The target was a helix-turn-helix domain-containing protein from Lactobacillaceae.

Target sequence: MSSITYSERIKIETFCDLGLTNIQMAERLKRSPSTISYELSRCQPYQAELAQANAEYKRAHCGRKTKLNAKLKQIILNHLRLSWSPEVIAHELKLATKSIYNWLYQGKIEFSLSELPEHGLRQRRNLD

Starting minibinder: QESDEEIQRRALELFEDIFDREGEEFIAKIRREFRKKRPKDKRARAIYLLELLEEEFEIVVEEEEEEQ

Predicted structure:
């Protein structure tokens, strides 16, 4: 059984806007209602890009923990202001790339997502 | 007059049809436009989504007629 894909998350966001129940969403996606319920808990209000980032963050940090402290936050901010991508910053700081995106999405780093070079809306990892 | 359920059904059918034809990048564009004016009311959200999708659906329908 595969994880919920980004394509499915776009559908879930739309279903939420239309007012479908969890059972109705489960039927349309051929997933269990429990799978849908867990998915909806990832973020509120539900947005496909944020839910995708949350899922990737939790998967990358299963059994490991990375803390964002004030020193690390400032280092990341400085590199973002120099137009470094989250991918390059993560490589240089030996962090998961997803951690930087998650901290941006959670508002823990005070930098606008719209200011990211070419990655502001690109969180696609599935090719199905 | 169309019920809330009938409008929801039409919006779902069109959304899924266009999604299958055009793919997720095209729909992501529609989602971005939808978020700009996201109505508070469920019925209004369905109507607004229909309006956005029907704008693009007209292009697809015209292509089908030309193939005749």
């Amino acid at each position: 059984m595969s994880s919920i894909t980004y394509s499915e998350r776009i559908k879930i966001e739309t279903f939420c806007d239309l007012g479908l129940t969890n059972i109705q969403m489960a039927e349309r996606l051929k997933r269990s209602p429990s799978t849908i319920s867990y998915e909806l808990s990832r973020c509120q209000p539900y947005q496909a890009e944020l839910a995708q980032a949350n899922a990737e963050y939790k998967r990358a940090h299963c059994g490991r923990k990375t803390k964002l402290n004030a020193k690390l936050k400032q280092i990341i901010l400085n590199h973002l202001r120099l137009s470094w991508s989250p991918e390059v910053i993560a490589h240089e700081l030996k962090l998961a790339t997803k951690s930087i995106y998650n901290w941006l999405y959670q508002g823990k780093i005070e930098f606008s997502l719209s200011e990211l070079p070419e990655h502001g809306l690109r969180q696609r990892r599935n090719l199905d | 007059q169309e019920s809330d359920e009938e409008i929801q059904r039409r919006a779902l059918e069109l959304f899924e049809d266009i999604f299958d034809r055009e793919g997720e990048e095209f729909i992501a564009k529609i989602r971005r436009e939808f978020r700009k004016k996201r109505p508070k009311d469920k019925r209004a959200r369905a109507i607004y989504l229909l309006e956005l999708l029907e704008e693009e659906f007209e292009i697809v329908v015209e292509e089908e007629e030309e193939e005749q």

All structures and binding effects here were predicted by a model, not measured in a lab.

The first mutant changed the binder's glutamate 16 to aspartate, glutamate 24 to glutamine and glutamate 67 to asparagine. Glu16 had formed a salt bridge with target Arg28, Glu24 had met target Tyr6 and Ser7, and Glu67 had no regular partner. Versus the starting design, it was predicted to bind about equally well, so the start remained the running best. Asp16 kept the bridge, while Gln24 traded a hydrogen bond to target Ser7 for packing against Ser7 and Ile10, perhaps an even exchange.

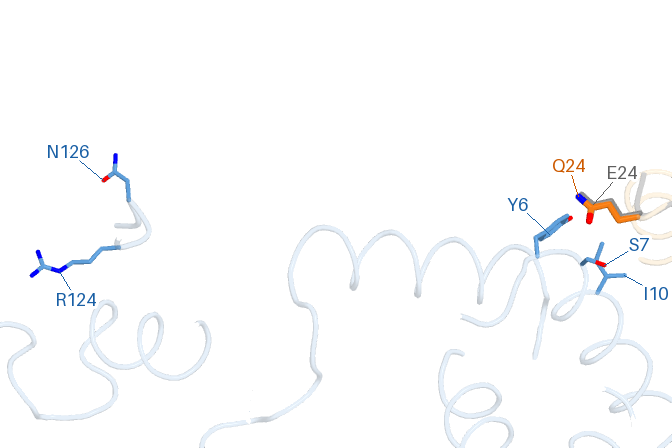
Glutamate 24 to glutamine, with the old side chain gray, the new one orange and target residues, including Tyr6, Ser7 and Ile10, blue. The close-ups each come from a single predicted structure, whose polar contacts are dashed; only those that persist from model to model count as bonds in the text.

Next came phenylalanine 15 to threonine, glutamate 16 to glutamine, phenylalanine 19 to tyrosine and phenylalanine 34 to leucine. The rings had covered target Ser7, Ile10, Lys11, Thr14 and Asp17, and Glu16 had paired with target Arg28. In this binder, the mutations sharply reduced predicted binding. The model could not place the mutant reliably, possibly because aromatic surface and a charge pair went together.

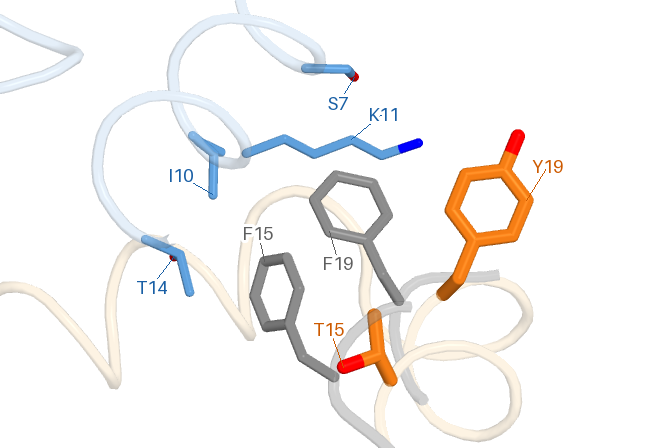
Phenylalanine 19 to tyrosine and phenylalanine 15 to threonine, overlaid on the earlier pose by target Ser7, Ile10, Lys11 and Thr14.

Phenylalanine 19 to valine was combined with arginine 38 to glutamine and lysine 42 to glutamate. On the target, Phe19 had touched Ser7, Ile10 and Lys11, Arg38 had bridged to Asp17, and Lys42 had rested on Leu18 and Gly19. These changes within the binding region disfavored modelled binding. Val19 reached only target Lys11, Gln38 lost the bridge and Glu42 made little contact, so thinner coverage was a likely cause.

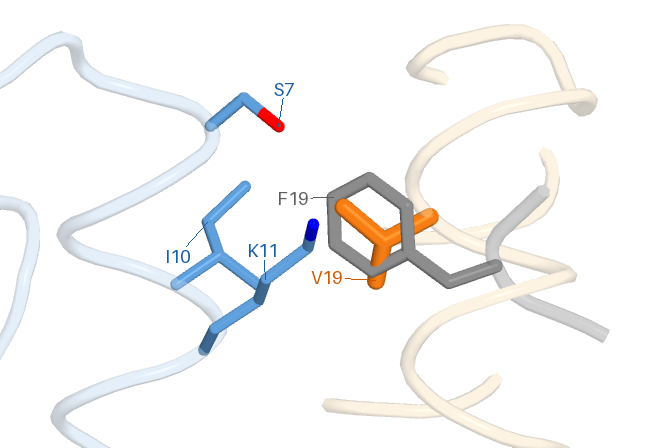
Phenylalanine 19 to valine beside target Ser7, Ile10 and Lys11.

Another mutant carried phenylalanine 34 to isoleucine, lysine 42 to phenylalanine and leucine 49 to valine. The originals had lain along target Asp17, Leu18 and Gly19, where a helix ends. In the model, this appeared to leave the binder far worse at binding. Val49 still met target Leu18, but Ile34 and Phe42 only grazed the target, suggesting a looser fit around that helix end.

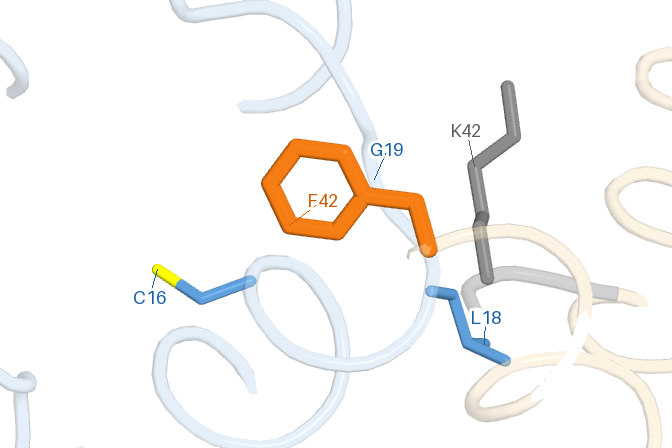
Lysine 42 to phenylalanine near target Cys16, Leu18 and Gly19.

Phenylalanine 19 to histidine came with arginine 35 to alanine and arginine 45 to lysine. Phe19 had covered the patch around target Ile10, Arg35 had bridged to target Glu13 and Glu49, and Arg45 had hydrogen-bonded to the backbone of target Asp17. Versus the running best, the mutant was predicted to bind much worse. No dependable arrangement emerged, though alanine's inability to pair with the two glutamates may have contributed.

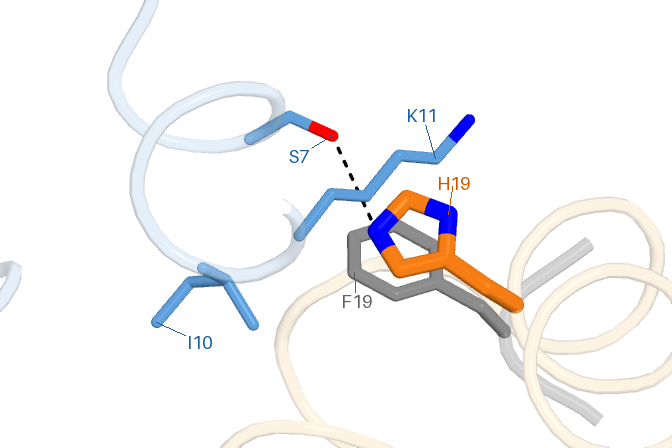
Phenylalanine 19 to histidine with target Ser7, Ile10 and Lys11.

The next set was aspartate 4 to tyrosine, phenylalanine 34 to valine and leucine 49 to methionine. Asp4 had lacked a stable contact, while Phe34 had leaned on target Asp17 and Leu49 on target Leu18. In this binder, the set greatly reduced computed binding. Tyr4 and Met49 both gained contacts, but Val34 scarcely reached target Asp17, and contacts with target Ser7 and Leu20 were lost elsewhere. Those losses presumably outweighed the gains.

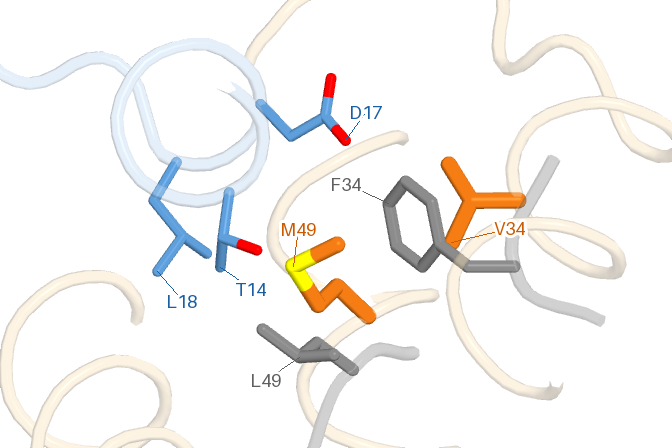
Leucine 49 to methionine and phenylalanine 34 to valine around target Thr14, Asp17 and Leu18.

Glutamate 16 to arginine, isoleucine 27 to valine and arginine 31 to asparagine followed. On the target, Glu16 had paired with Arg28, Ile27 had brushed Ile10, and Arg31 had bridged to Glu13 and Asp17. These interface mutations strongly disfavored predicted binding. The binder's placement was uncertain, but Arg16 may have repelled target Arg28.

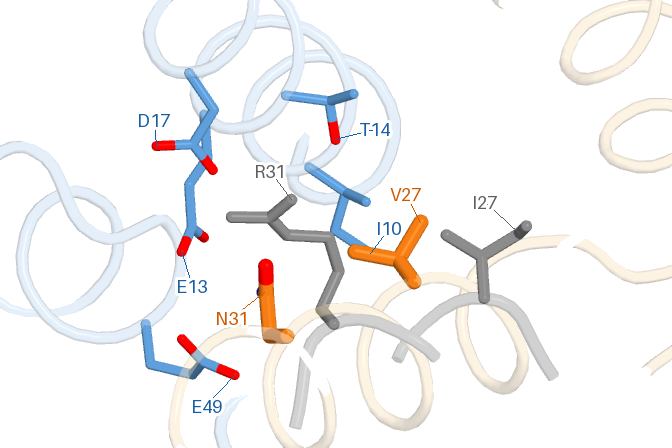
Arginine 31 to asparagine and isoleucine 27 to valine, overlaid on the earlier pose near target Ile10, Glu13 and Asp17.

One mutant joined phenylalanine 15 to tryptophan, phenylalanine 19 to tyrosine, arginine 31 to glutamine and arginine 38 to histidine. The rings had shared target Lys11, and both arginines had bridged to target Asp17. In the model, the binder appeared to come out worse at binding. Trp15 and Gln31 hydrogen-bonded to target Thr14, which apparently did not offset the lost bridges and Tyr19 touching only target Lys11.

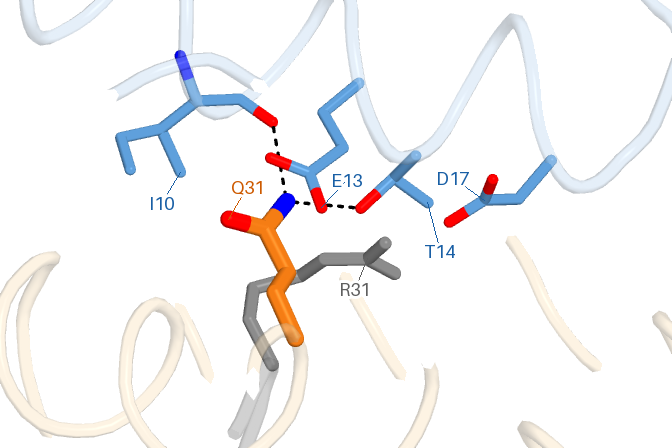
Arginine 31 to glutamine among target Ile10, Glu13, Thr14 and Asp17.

Then came phenylalanine 19 to aspartate, glutamate 24 to leucine and arginine 32 to methionine. Phe19 and Glu24 had covered target Tyr6, Ser7, Ile10 and Lys11, while Arg32 had no consistent contact. Versus the running best, this mutant was expected to bind far worse. Asp19 formed a salt bridge with target Lys11, and Leu24 met target Ser7 and Ile10. A charge pair was probably a poor substitute for a broad ring over nonpolar surface.

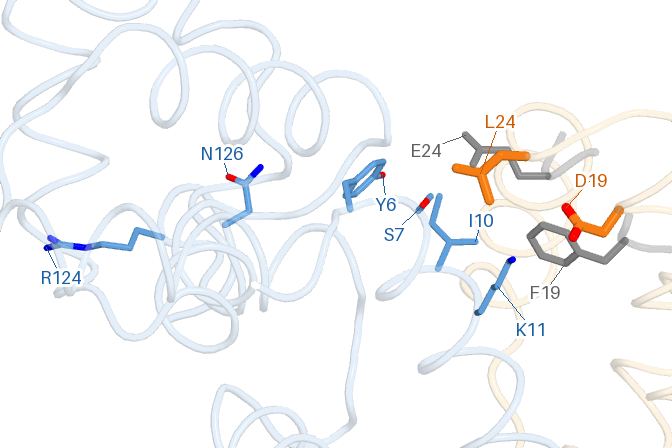
Glutamate 24 to leucine and phenylalanine 19 to aspartate by target Tyr6, Ser7, Ile10 and Lys11.

Arginine 31 to leucine was tried with alanine 46 to methionine and leucine 49 to methionine. Arg31 had paired with target Glu13 and Asp17, and Leu49 had touched target Leu18, which Ala46 hardly reached. In this binder, the trio boosted predicted binding, making a new running best. Leu31 lay against target Ile10 and Glu13, and both methionines met target Leu18, although binder Lys42 and Arg45 lost contacts. Burying nonpolar surface may have been worth more than salt bridges that compete with water.

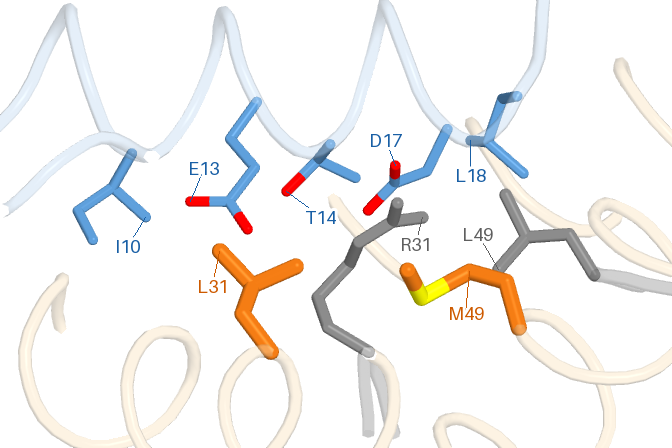
Arginine 31 to leucine and leucine 49 to methionine against target Ile10, Glu13, Asp17 and Leu18.

Onto that design went glutamate 16 to aspartate, phenylalanine 19 to tryptophan, glutamate 24 to glutamine and glutamate 58 to arginine. On the target, Glu16 had engaged Arg28, Phe19 had met Ile10 and Lys11, and Glu24 had met Tyr6, Ser7 and Ile10; Glu58 had no lasting partner. These changes in and beyond the binding region favored modelled binding and were kept. Asp16 retained the bridge, Gln24 hydrogen-bonded to target Ser7, and Trp19 spanned target Ser7, Ile10 and Lys11. The larger ring was a plausible contributor, since Asp16 and Gln24 had appeared in a neutral mutant, but it was never tested alone.

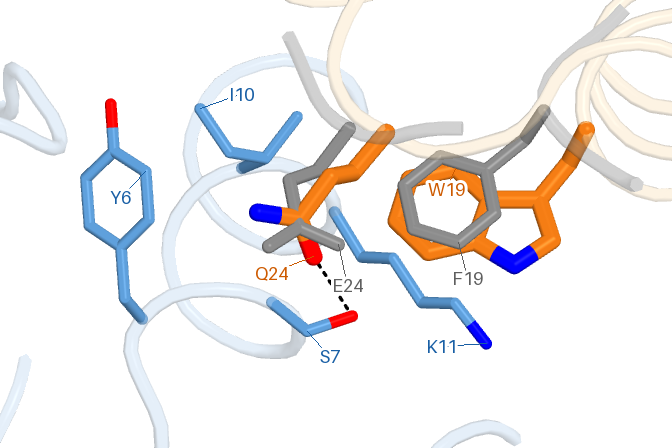
Phenylalanine 19 to tryptophan and glutamate 24 to glutamine beside target Tyr6, Ser7, Ile10 and Lys11.

The next mutant had leucine 12 to methionine, phenylalanine 15 to leucine, aspartate 16 to tyrosine and leucine 31 to threonine. Leu12 had nestled among target Phe15, Leu18, Leu20 and Arg28, Asp16 had paired with that arginine, and the other two had flanked target Thr14. In the model, this appeared to leave a much poorer binder. Met12 kept its neighbors, but the bridge vanished, Leu15 lost target Lys11 and Thr31 lost target Ile10, any of which could have mattered.

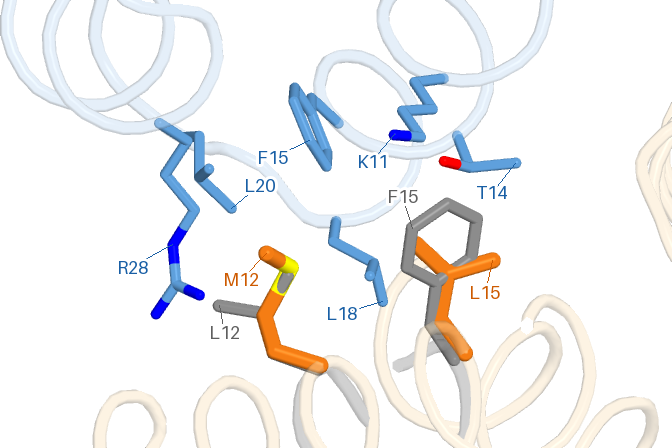
Leucine 12 to methionine and phenylalanine 15 to leucine near target Lys11, Thr14, Phe15 and Leu18.

Alanine 11 to glycine came with phenylalanine 26 to tyrosine and phenylalanine 57 to histidine. Only Ala11 had made a consistent contact, with target Leu18. Versus the running best, this mutant was predicted to bind better, and it took over. Gly11 hardly met target Leu18, but binder Leu53 now did, and Met46 reached target Gly19. Losing a methyl group may have let the binder's third helix settle closer, though the contacts revealed no role for the other two mutations.

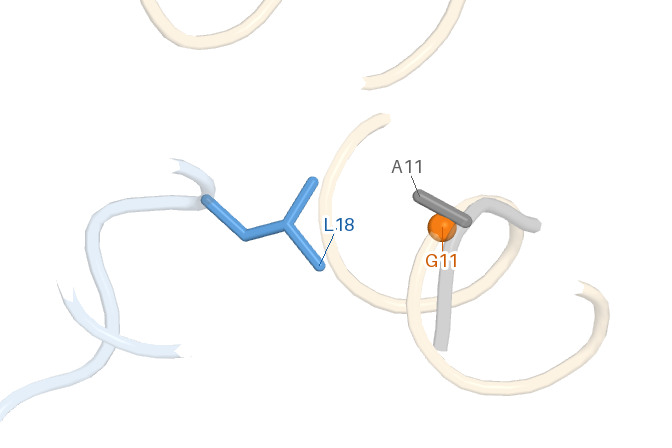
Alanine 11 to glycine next to target Leu18.

Leucine 12 to isoleucine, isoleucine 27 to asparagine and arginine 45 to glutamine followed. Leu12 had sat in the cluster around target Leu18, Ile27 had rested on target Ile10, and Arg45 by now only skimmed target Asp17. In this binder, the changes reduced predicted binding. Ile12 lost target Leu18 and polar Asn27 kept little contact with target Ile10, which suggested weaker hydrophobic packing at both sites.

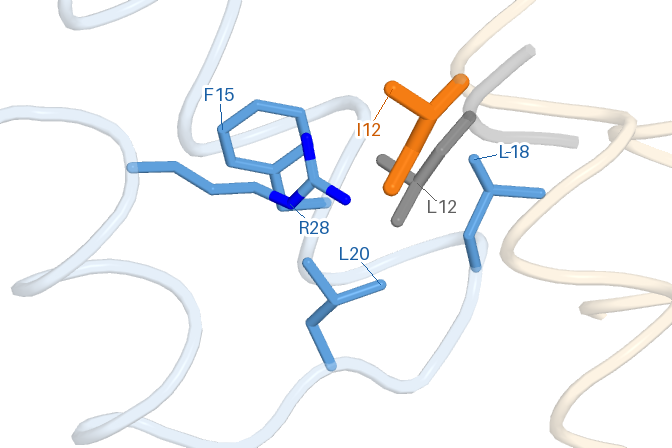
Leucine 12 to isoleucine among target Phe15, Leu18, Leu20 and Arg28.

Another combination was aspartate 16 to isoleucine, leucine 31 to isoleucine and methionine 49 to glutamate. On the target, Asp16 had bridged to Arg28, Leu31 had covered Ile10, Glu13 and Thr14, and Met49 had covered Asp17 and Leu18. These interface mutations heavily disfavored computed binding. Ile16 could no longer form the bridge, Glu49 sat close to target Asp17, and the binder shifted. Repulsion between those two acids probably contributed.

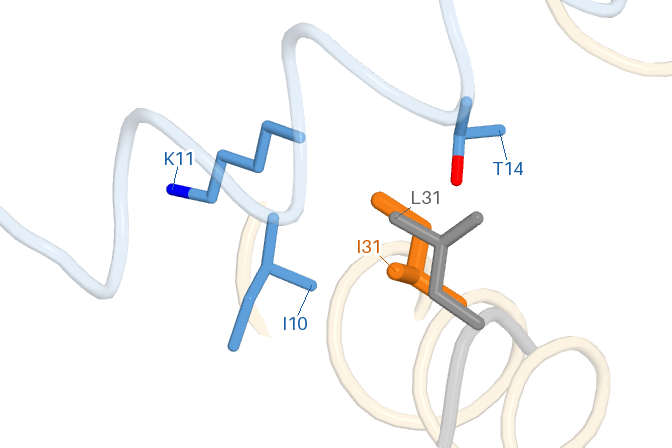
Leucine 31 to isoleucine by target Ile10, Lys11 and Thr14, with the old binder overlaid on the new pose.

Leucine 12 to alanine was tested with glutamine 24 to valine and isoleucine 27 to proline. The originals had engaged the target's Leu18 cluster, Ser7 and Ile10, respectively. In the model, the binder appeared far less able to bind. Ala12 and Pro27 made only faint contact, and Val24 met target Ile10 but could not keep the hydrogen bond to Ser7. Lost packing was a likely cause, and proline may also have strained the binder's second helix.

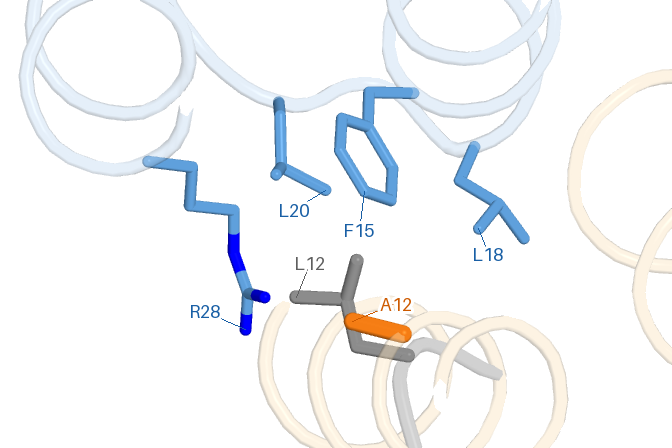
Leucine 12 to alanine facing target Phe15, Leu18, Leu20 and Arg28.

Leucine 12 to proline came with phenylalanine 34 to leucine and arginine 35 to glutamate. Leu12 had occupied the same cluster, Phe34 had touched target Asp17, and Arg35 had bridged to target Glu13 and Glu49. Versus the running best, the mutant was predicted to bind worse. Pro12 and Leu34 kept their partners, but Glu35 swapped the bridges for a hydrogen bond to target Gln47, and binder Gln8 lost its bond to target Leu18. The charge reversal plausibly hurt, as may a proline within a helix.

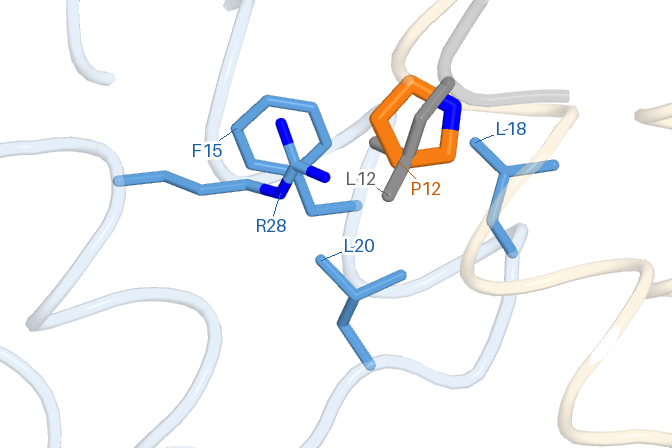
Leucine 12 to proline beside target Phe15, Leu18, Leu20 and Arg28.

The overall best design carried Gly11, Asp16, Trp19, Gln24, Tyr26, Leu31, Met46, Met49, His57 and Arg58. It was predicted to bind far better than the start, with a confidently modelled interface.

Final sequence: QESDEEIQRRGLELFDDIWDREGQEYIAKILREFRKKRPKDKRARMIYMLELLEEEHRIVVEEEEEEQ

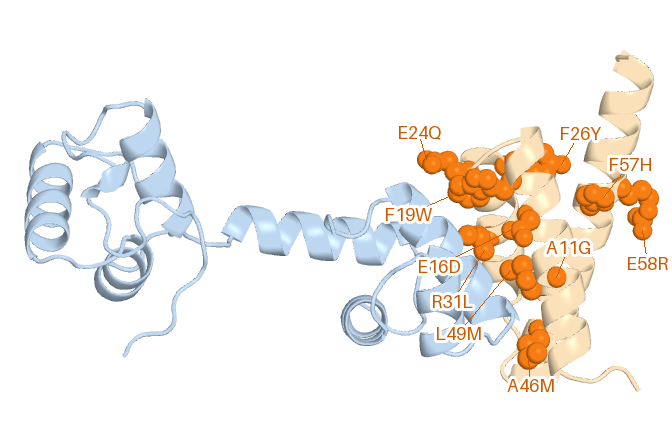
The whole final complex, with the target pale blue, the binder pale orange and side chains changed from the start as orange spheres.

Overall, the predictions favored hydrophobic cover over two parts of the target. Around target Leu18, that meant binder Leu12, Met46, Met49 and Leu53, with a small residue at 11 and Gln8 hydrogen-bonding to the target backbone. Along target Ile10, Lys11 and Thr14, it meant binder Phe15 and Trp19 as broad rings, with aliphatic Ile27 and Leu31. The favored design also held Phe34 against target Asp17, Gln24 bonded to target Ser7, an acid at 16 facing target Arg28, and Arg35 facing target Glu13 and Glu49.

The predictions went against mutants with small or charged residues at 19, smaller residues at 34, prolines in the helices, or like charges facing each other at 16, 35 or 49. Because mutations always came in groups, each of these single-position preferences remained an inference.